Designing a minibinder against rubrerythrin

The target is rubrerythrin, or possibly one domain of it, from Thermodesulfobacteriota. Its site spans helices and neighboring loops, where hydrophobic side chains lie among charged ones.

Target sequence: MDSREIFLEAIHYEKKVRDLYFSAVEKVDDKRGKALFQTLGDDEQSHIDFLEYSLEVLQSEGVIDVTKLNTPIPAREKIEEQIQTMSAEIPEKMLGDVKRLLDAALKLEIETSNYYKKASENAEGRIKEVLEKFLEIENRHIDIVQIELDHAQKSGHWFNFMEISMEVE

Starting minibinder, 69 residues: QLSLEEQIDLIFDRVFATVPPKAAVQFLAMFSGPYLKGLSPEEERQLLAEYPELEEYKAEVEELKRQQQ

Modelled complex:
């Protein structure tokens, strides 16, 4: 696939995951659940925006600025340090629906990560650098969604990862 | 074998694999308790009109939920 086809296909994956998260925000009637899905959905939207920017840069034969690609999602090791202190309970009657949404999210995130992994292995130069950055970010999405799914299945808790960045390391 | 809840989970897995994510979340909301915003009758009609394959899944979930009562 050429670089344009690679980014168009990436947008397809990112839109699926974004649409799941934004639909969950609309339907979940719990502010902590809304915050989780809103944060993840906003990050997927920022990925789409960056991919659209990258397509414009490629069309003008410019150089993609990878520093424009950022995520508010913390790395796994930072999450693991604080997982027990940042939980909040999920209402019992909501628990099954939350697990189903998180499970669907996990499957879509894994599909997206597998796409970036495969695409990056076949890419070179700046295109490879962009795809590897996306792979790193999507792996953070997998980690946070997996942690949330595990908490929902085993203890019925939300993990509030948004508070991690305020802690003194 | 599978519990009734596990059987319902498998139906939702198939729905999420069959229709776009927005439609799948709407389908989930059709069967939600008070903590998800449900669908109005008009929203449900529009969903099933656009994705008629969901009628069979709806019937399967309804039957399984009936067995739980």
């Amino acid at each position: 696939m050429d670089s344009r086809e690679i980014f168009l296909e990436a947008i397809h994956y990112e839109k699926k995951v974004r649409d799941l998260y934004f639909s969950a925000v609309e339907k979940v009637d719990d502010k902590r659940g809304k915050a989780l899905f809103q944060t993840l959905g906003d990050d997927e939207q920022s990925h789409i925006d960056f991919l659209e920017y990258s397509l414009e840069v490629l069309q003008s034969e410019g150089v993609i600025d990878v520093t424009k690609l950022n995520t508010p999602i913390p790395a796994r090791e930072k999450i693991e340090e604080q997982i027990q202190t940042m939980s909040a309970e999920i209402p019992e009657k909501m628990l099954g629906d939350v697990k189903r949404l998180l499970d669907a999210a996990l499957k879509l995130e894994i599909e997206t990560s597998n796409y970036y992994k495969k695409a990056s292995e076949n890419a070179e130069g700046r295109i490879k650098e962009v795809l590897e950055k996306f792979l790193e970010i999507e792996n953070r999405h997998i980690d946070i969604v997996q942690i949330e799914l595990d908490h929902a299945q085993k203890s019925g808790h939300w993990f509030n990862f948004m508070e991690i960045s305020m802690e003194v390391e | 074998q599978l519990s009734l809840e596990e059987q319902i989970d498998l139906i939702f897995d198939r729905v999420f694999a069959t229709v776009p994510p927005k439609a799948a979340v709407q389908f989930l909301a059709m069967f939600s308790g008070p903590y998800l915003k449900g669908l109005s009758p008009e929203e449900e009609r529009q969903l099933l009109a656009e994705y008629p394959e969901l009628e069979e899944y709806k019937a399967e979930v309804e039957e399984l939920k009936r067995q739980q009562q």

No experiment stands behind the structures or binding outcomes described here; all are computed predictions. Each variant is made from and compared with the template, the best design so far. Target residues are marked as such, and all others belong to the binder.

What does F12E do in the binder's first helix?

Prediction: The variant is far less likely to bind, by the model. F12 rests against target R100, and with glutamate there the binder has no reliable placement. A possible charge pair seems a poor substitute for an aromatic ring against the arginine.

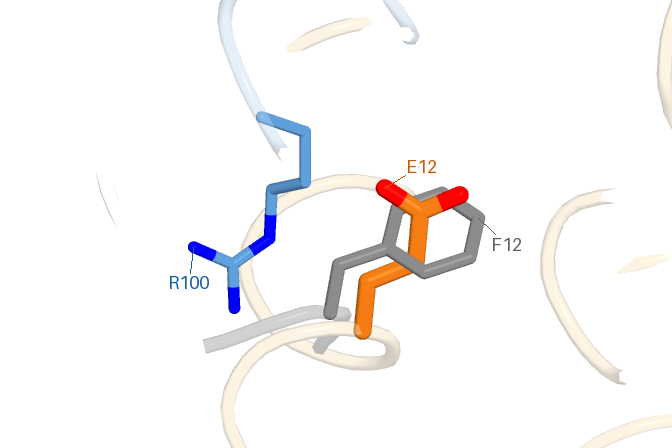
F12E beside target R100, with the old side chain gray, the new one orange and the target blue. The close-ups each come from a single predicted structure, whose polar contacts are dashed; the text goes by what most predictions agree on, which may be fewer bonds.

How does A29W, in the second helix, fare?

Prediction: It comes out far behind. The methyl group of A29 touches target K27, whereas the tryptophan variant finds no dependable pose. A large ring probably does not fit this close to the target.

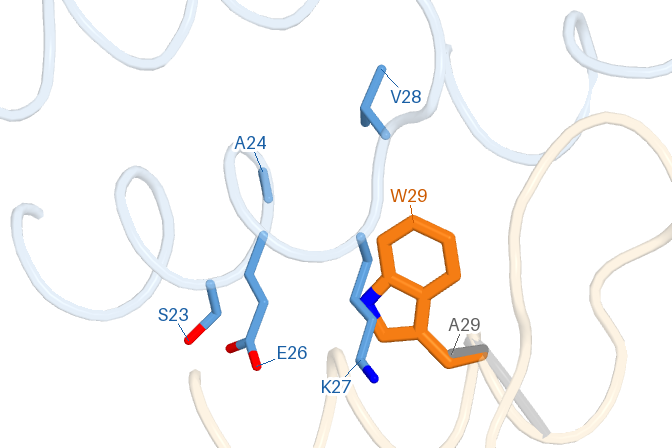
A29W laid onto the template's pose, near target S23, A24, E26, K27 and V28.

What about A29Q at the same position?

Prediction: This is predicted to be harmful. The binding pose is uncertain, so nothing can be identified as replacing alanine's contact with target K27. Glutamine is flexible, but may still need more room than is available.

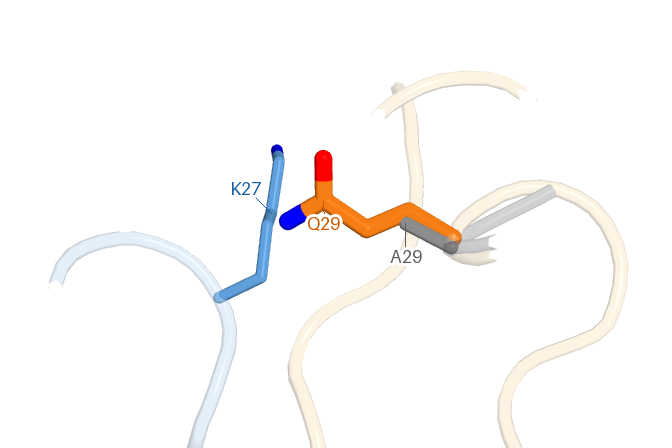
A29Q overlaid on the template's pose beside target K27.

What follows from L36G in the binder's loop?

Prediction: Binding becomes less likely, by the model. Leucine nestles against target K27, V28 and D97, and the glycine variant cannot be placed with confidence. Removing the side chain plausibly costs packing and loosens the loop.

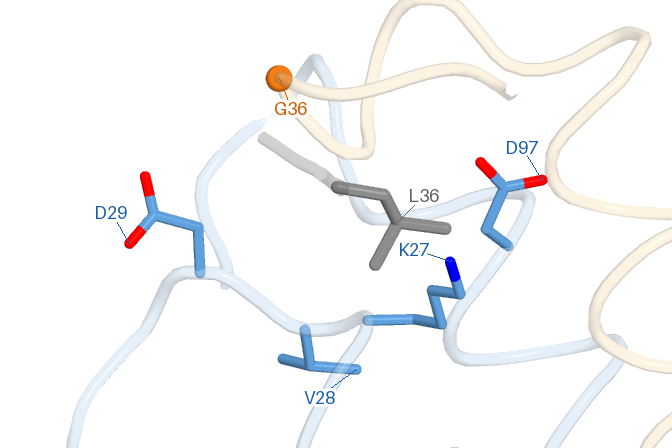
L36G with target K27, V28, D29 and D97.

How does K37A, the next position along, compare?

Prediction: It falls behind the template. K37 makes a backbone-to-backbone hydrogen bond with target K27, and the variant has no settled pose. Alanine could make that same bond, so this contact does not explain the result.

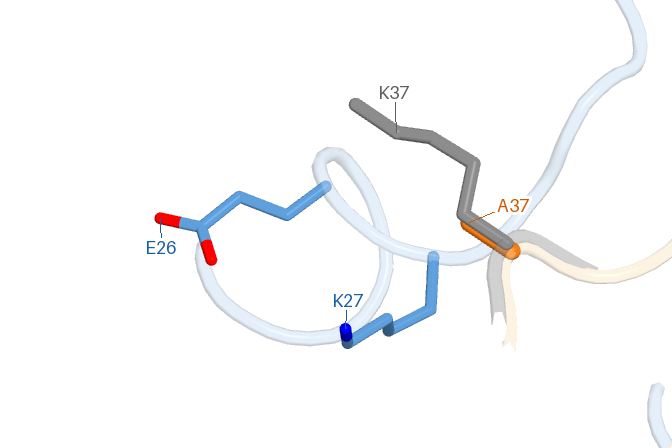
K37A near target E26 and K27.

What does L28G/Y35D/L36G do across the second helix and loop?

Prediction: The combination is predicted to be very harmful. In the template, L28 meets target D97, R100 and L101, while L36 meets target K27, V28 and D97. Y35 lies against target P91, K93 and M94 and bonds to the backbone of target D29. No trustworthy pose remains, and the blame cannot be divided among the mutations.

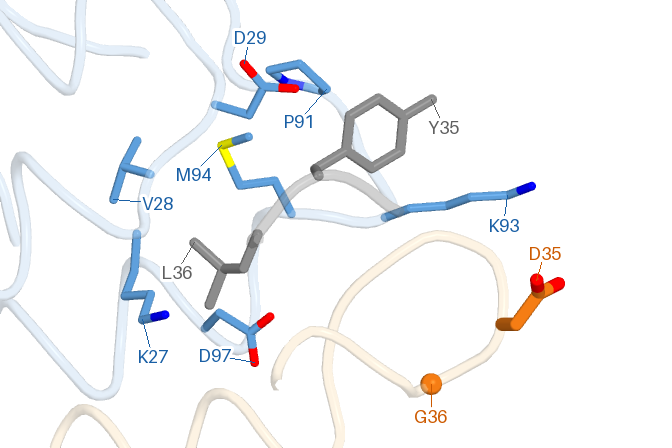
Y35D and L36G laid onto the template's pose, with target K27, V28, D29, P91, K93, M94 and D97.

Where does E5F/D9Q/F16I, all in the first helix, land?

Prediction: It lands far behind, with its placement unresolved. E5 only grazes target R100, but D9 forms a salt bridge with that arginine, and F16 covers target L20 and A104. Lost negative charge or altered hydrophobic shape could each contribute.

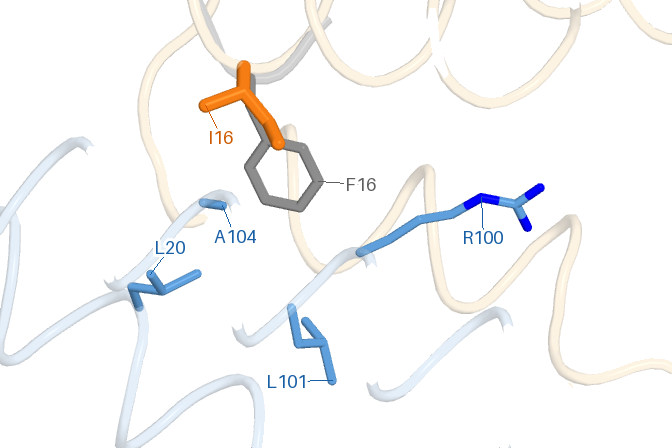
F16I overlaid on the template's pose, among target L20, R100, L101 and A104.

What is the effect of L36M in the loop?

Prediction: The variant is more likely to bind, by the model, and becomes the template. Methionine keeps leucine's partners, target K27, V28 and D97. The G38 backbone gains a hydrogen bond to target K27, while P21 loses touch with target D19. The unbranched, flexible side chain may fit the same surface more comfortably.

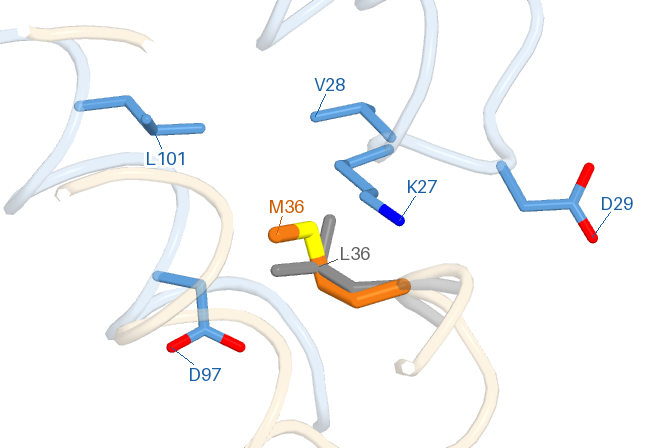
L36M among target K27, V28, D29, D97 and L101.

How does the loop mutation G33E fare?

Prediction: It comes out behind. Glycine scarcely reaches target D97, whereas glutamate leans on target K93. P21 and L28 regain contact with target D19 and R100, respectively, but G38 loses its bond to target K27. The loop may depend on glycine's backbone freedom.

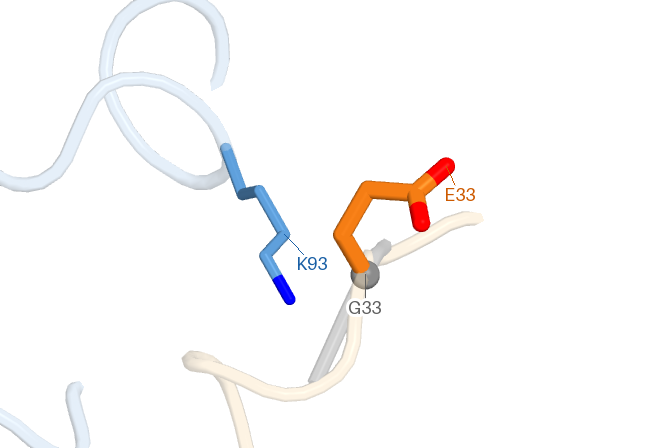
G33E beside target K93.

What happens with L10R/V19F/M36L?

Prediction: The model makes this variant less likely to bind. Helix position 10 and loop position 19 have no lasting target contact before or after. The restored leucine touches only target D97. P34 loses target K93, and Y35 loses target P91 and its bond to target D29, although P21 regains target D19. Undoing L36M plausibly contributes, but the other mutations may act indirectly.

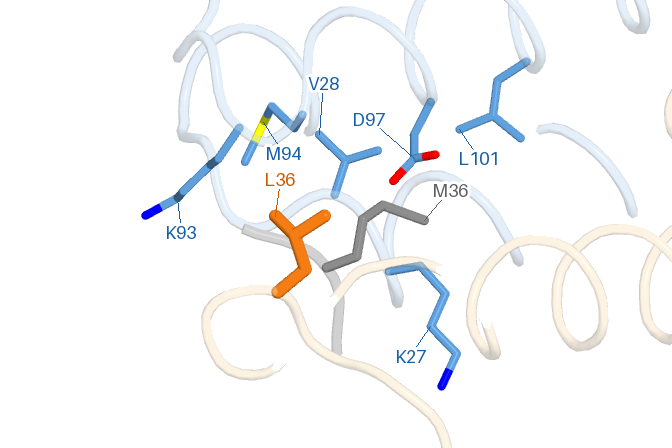
M36L with target K27, V28, K93, M94, D97 and L101.

What does M36E do at that loop position?

Prediction: It is predicted to be very harmful. Glutamate leaves target K27 and V28 for target K93 and M94, hydrogen bonding to the latter's backbone, and sits near the like charge of target D97. Y35 loses target D29 and P91. Repulsion and a shifted loop probably outweigh the gains, which include an S32 hydrogen bond to target K27.

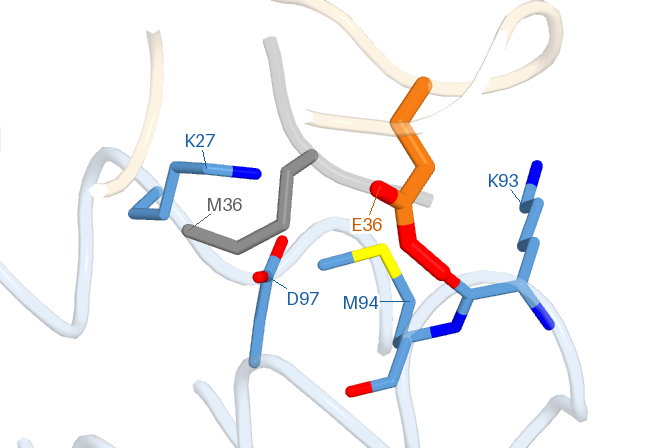
M36E with the template laid onto the new pose, near target K27, K93, M94 and D97.

How does V25F, in the second helix, compare?

Prediction: It trails the template by a wide margin. Valine sits among target S23, K27 and L101, and the phenylalanine variant yields no convincing complex. Both are hydrophobic, so size and shape are the likely problem.

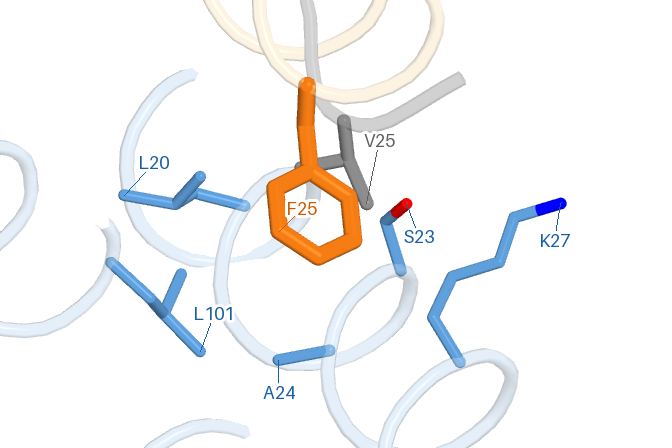
V25F among target L20, S23, A24, K27 and L101.

What comes of E5H/F16L/Y35W, in the first helix and loop?

Prediction: Binding is far less likely, by the model. In this template E5 forms a salt bridge with target R100, F16 covers target L20 and A104, and Y35 lies along target P91, K93 and M94. The variant's pose is too uncertain to interpret, and no single mutation can be blamed.

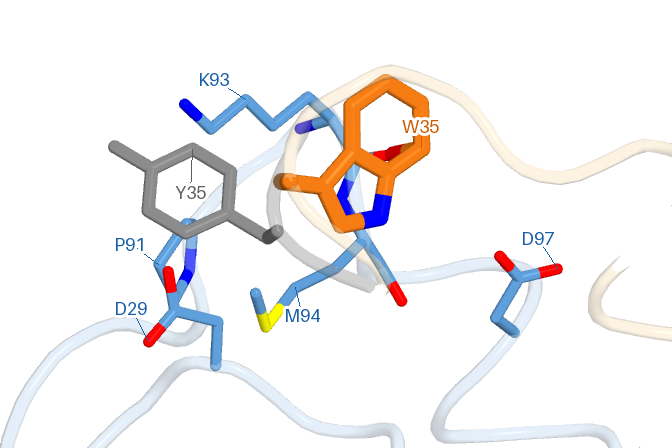
Y35W near target D29, P91, K93, M94 and D97.

How does the loop respond to Y35G/M36G/K37R?

Prediction: The set is predicted to be harmful. G35 merely brushes target D29 and K93, and G36 target K93 and M94, while R37 still has a backbone hydrogen bond to target K27. P34 and G38 also lose contacts. Gains at P21, L28 and S32 apparently cannot make up for the lost loop packing.

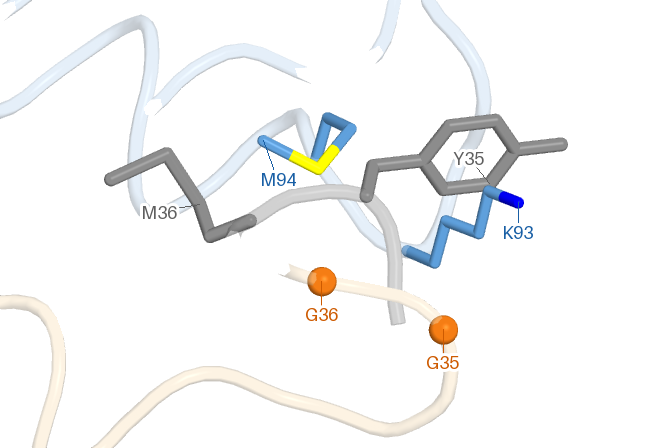
Y35G and M36G near target K93 and M94, with the template laid onto the new pose.

What does L28Y do in the second helix?

Prediction: It comes out far behind. Leucine fits against target D97 and L101, but with tyrosine the binder has no clear docking position. The longer, rigid ring and its hydroxyl may be hard to accommodate there.

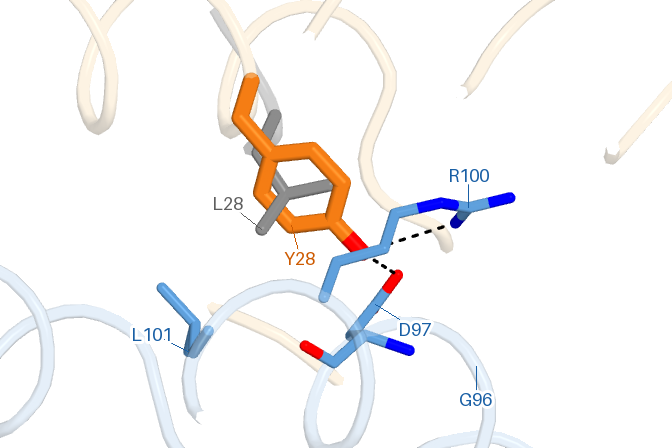
L28Y with target G96, D97, R100 and L101.

What about the loop mutation Y35D on its own?

Prediction: It is predicted to be helpful, and joins L36M in the template. Aspartate keeps the backbone bond to target D29 and the packing against target P91 and M94, giving up target K93. M36 now reaches target M94, though G38 loses its bond to target K27. The aromatic ring appears dispensable, which suggests that the glycines drove the result for L28G/Y35D/L36G.

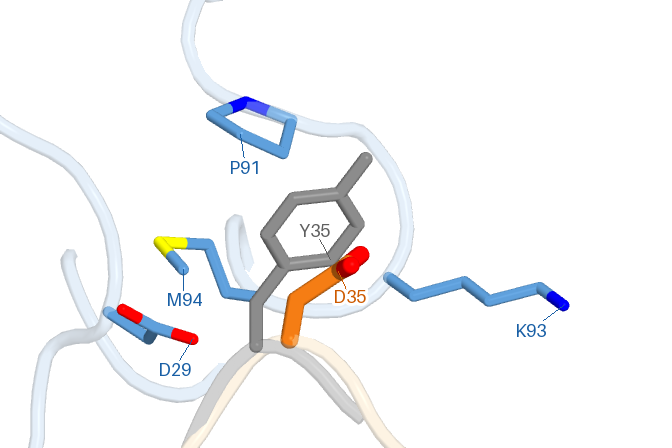
Y35D beside target D29, P91, K93 and M94.

How does K37R alone fare?

Prediction: This variant is less likely to bind, by the model. Like lysine, arginine lies against target K27 and shares a backbone hydrogen bond with it. Its loop neighbor M36 loses target M94, which may account for the setback.

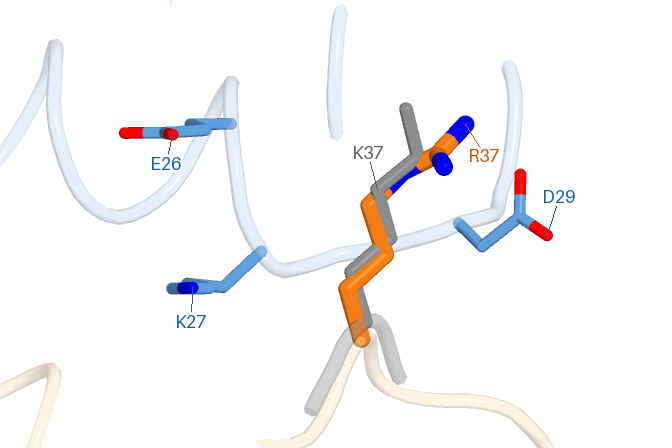
K37R near target E26, K27 and D29.

What results from D13E/D35P/K37R, in the first helix and loop?

Prediction: It comes out far ahead and becomes the template. E13 keeps the salt bridge to target K107 without aspartate's closeness to the like charge of target D103. P35 retains the contacts with target D29, P91 and M94 and may stiffen the loop. R37 adds a salt bridge to target E26, despite lying near the positive charge of target K27. L28 regains target R100, and P34 loses target K93. No mutation earns sole credit, and K37R alone is predicted to hurt.

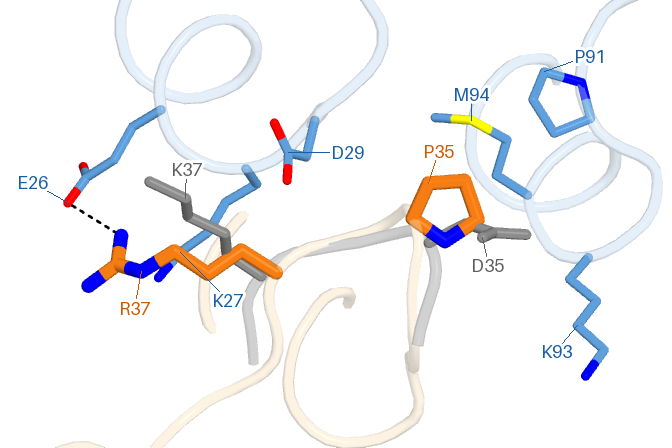
D35P and K37R with target E26, K27, D29, P91, K93 and M94.

What is the effect of A29E in the second helix?

Prediction: It is predicted to be very harmful. Glutamate still touches target K27, and L28 and S32 gain contacts with that lysine. However, V25 loses target L101, L28 loses target R100, and P35 loses its backbone bond to target D29. As with tryptophan and glutamine, added bulk seems to disturb the fit, even with a complementary charge.

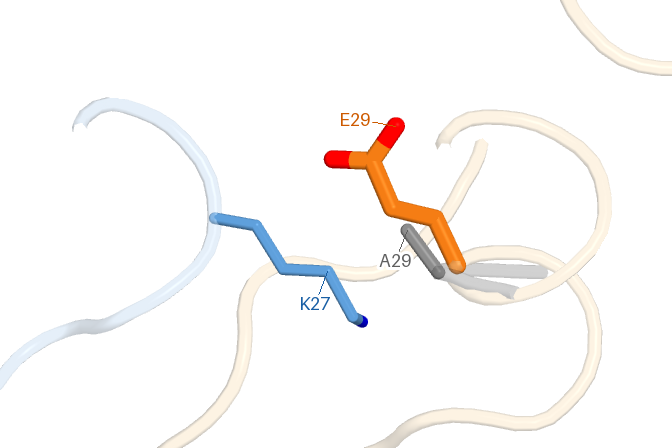
A29E beside target K27.

The best design overall carries D13E/Y35P/L36M/K37R. It comes out far ahead of the start in the prediction, with a confidently modelled interface.

Final sequence: QLSLEEQIDLIFERVFATVPPKAAVQFLAMFSGPPMRGLSPEEERQLLAEYPELEEYKAEVEELKRQQQ

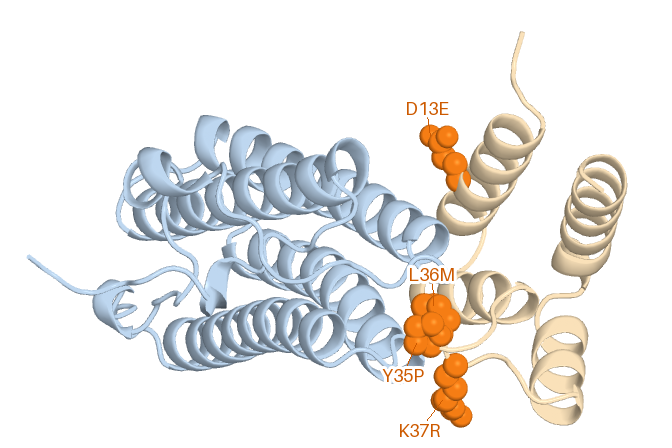
The final complex, with the target pale blue, the binder pale orange and the side chains that differ from the start as orange spheres.

On the binder's first helix, the predictions favor acidic side chains facing the target's basic ones: E5 and D9 at target R100, and E13 at target K107. They also favor keeping aromatic F12 against target R100. F16 covers target L20 and A104, although positions 5, 9, 13 and 16 are changed only in combinations. On the second helix, the preference is for nonpolar side chains of modest size, with V25 and L28 around target L101 and a small alanine at position 29 against target K27.

In the loop, the predictions favor glycine at 33 and flexible, hydrophobic methionine at 36, flanked by backbone hydrogen bonds to target D29 and K27. Position 35 needs no aromatic ring, and proline there and arginine at 37 are supported only together with E13. The changes to avoid are added bulk at 25, 28 or 29, glutamate at 12, 33 or 36, and cutting back the side chains at 36 or 37.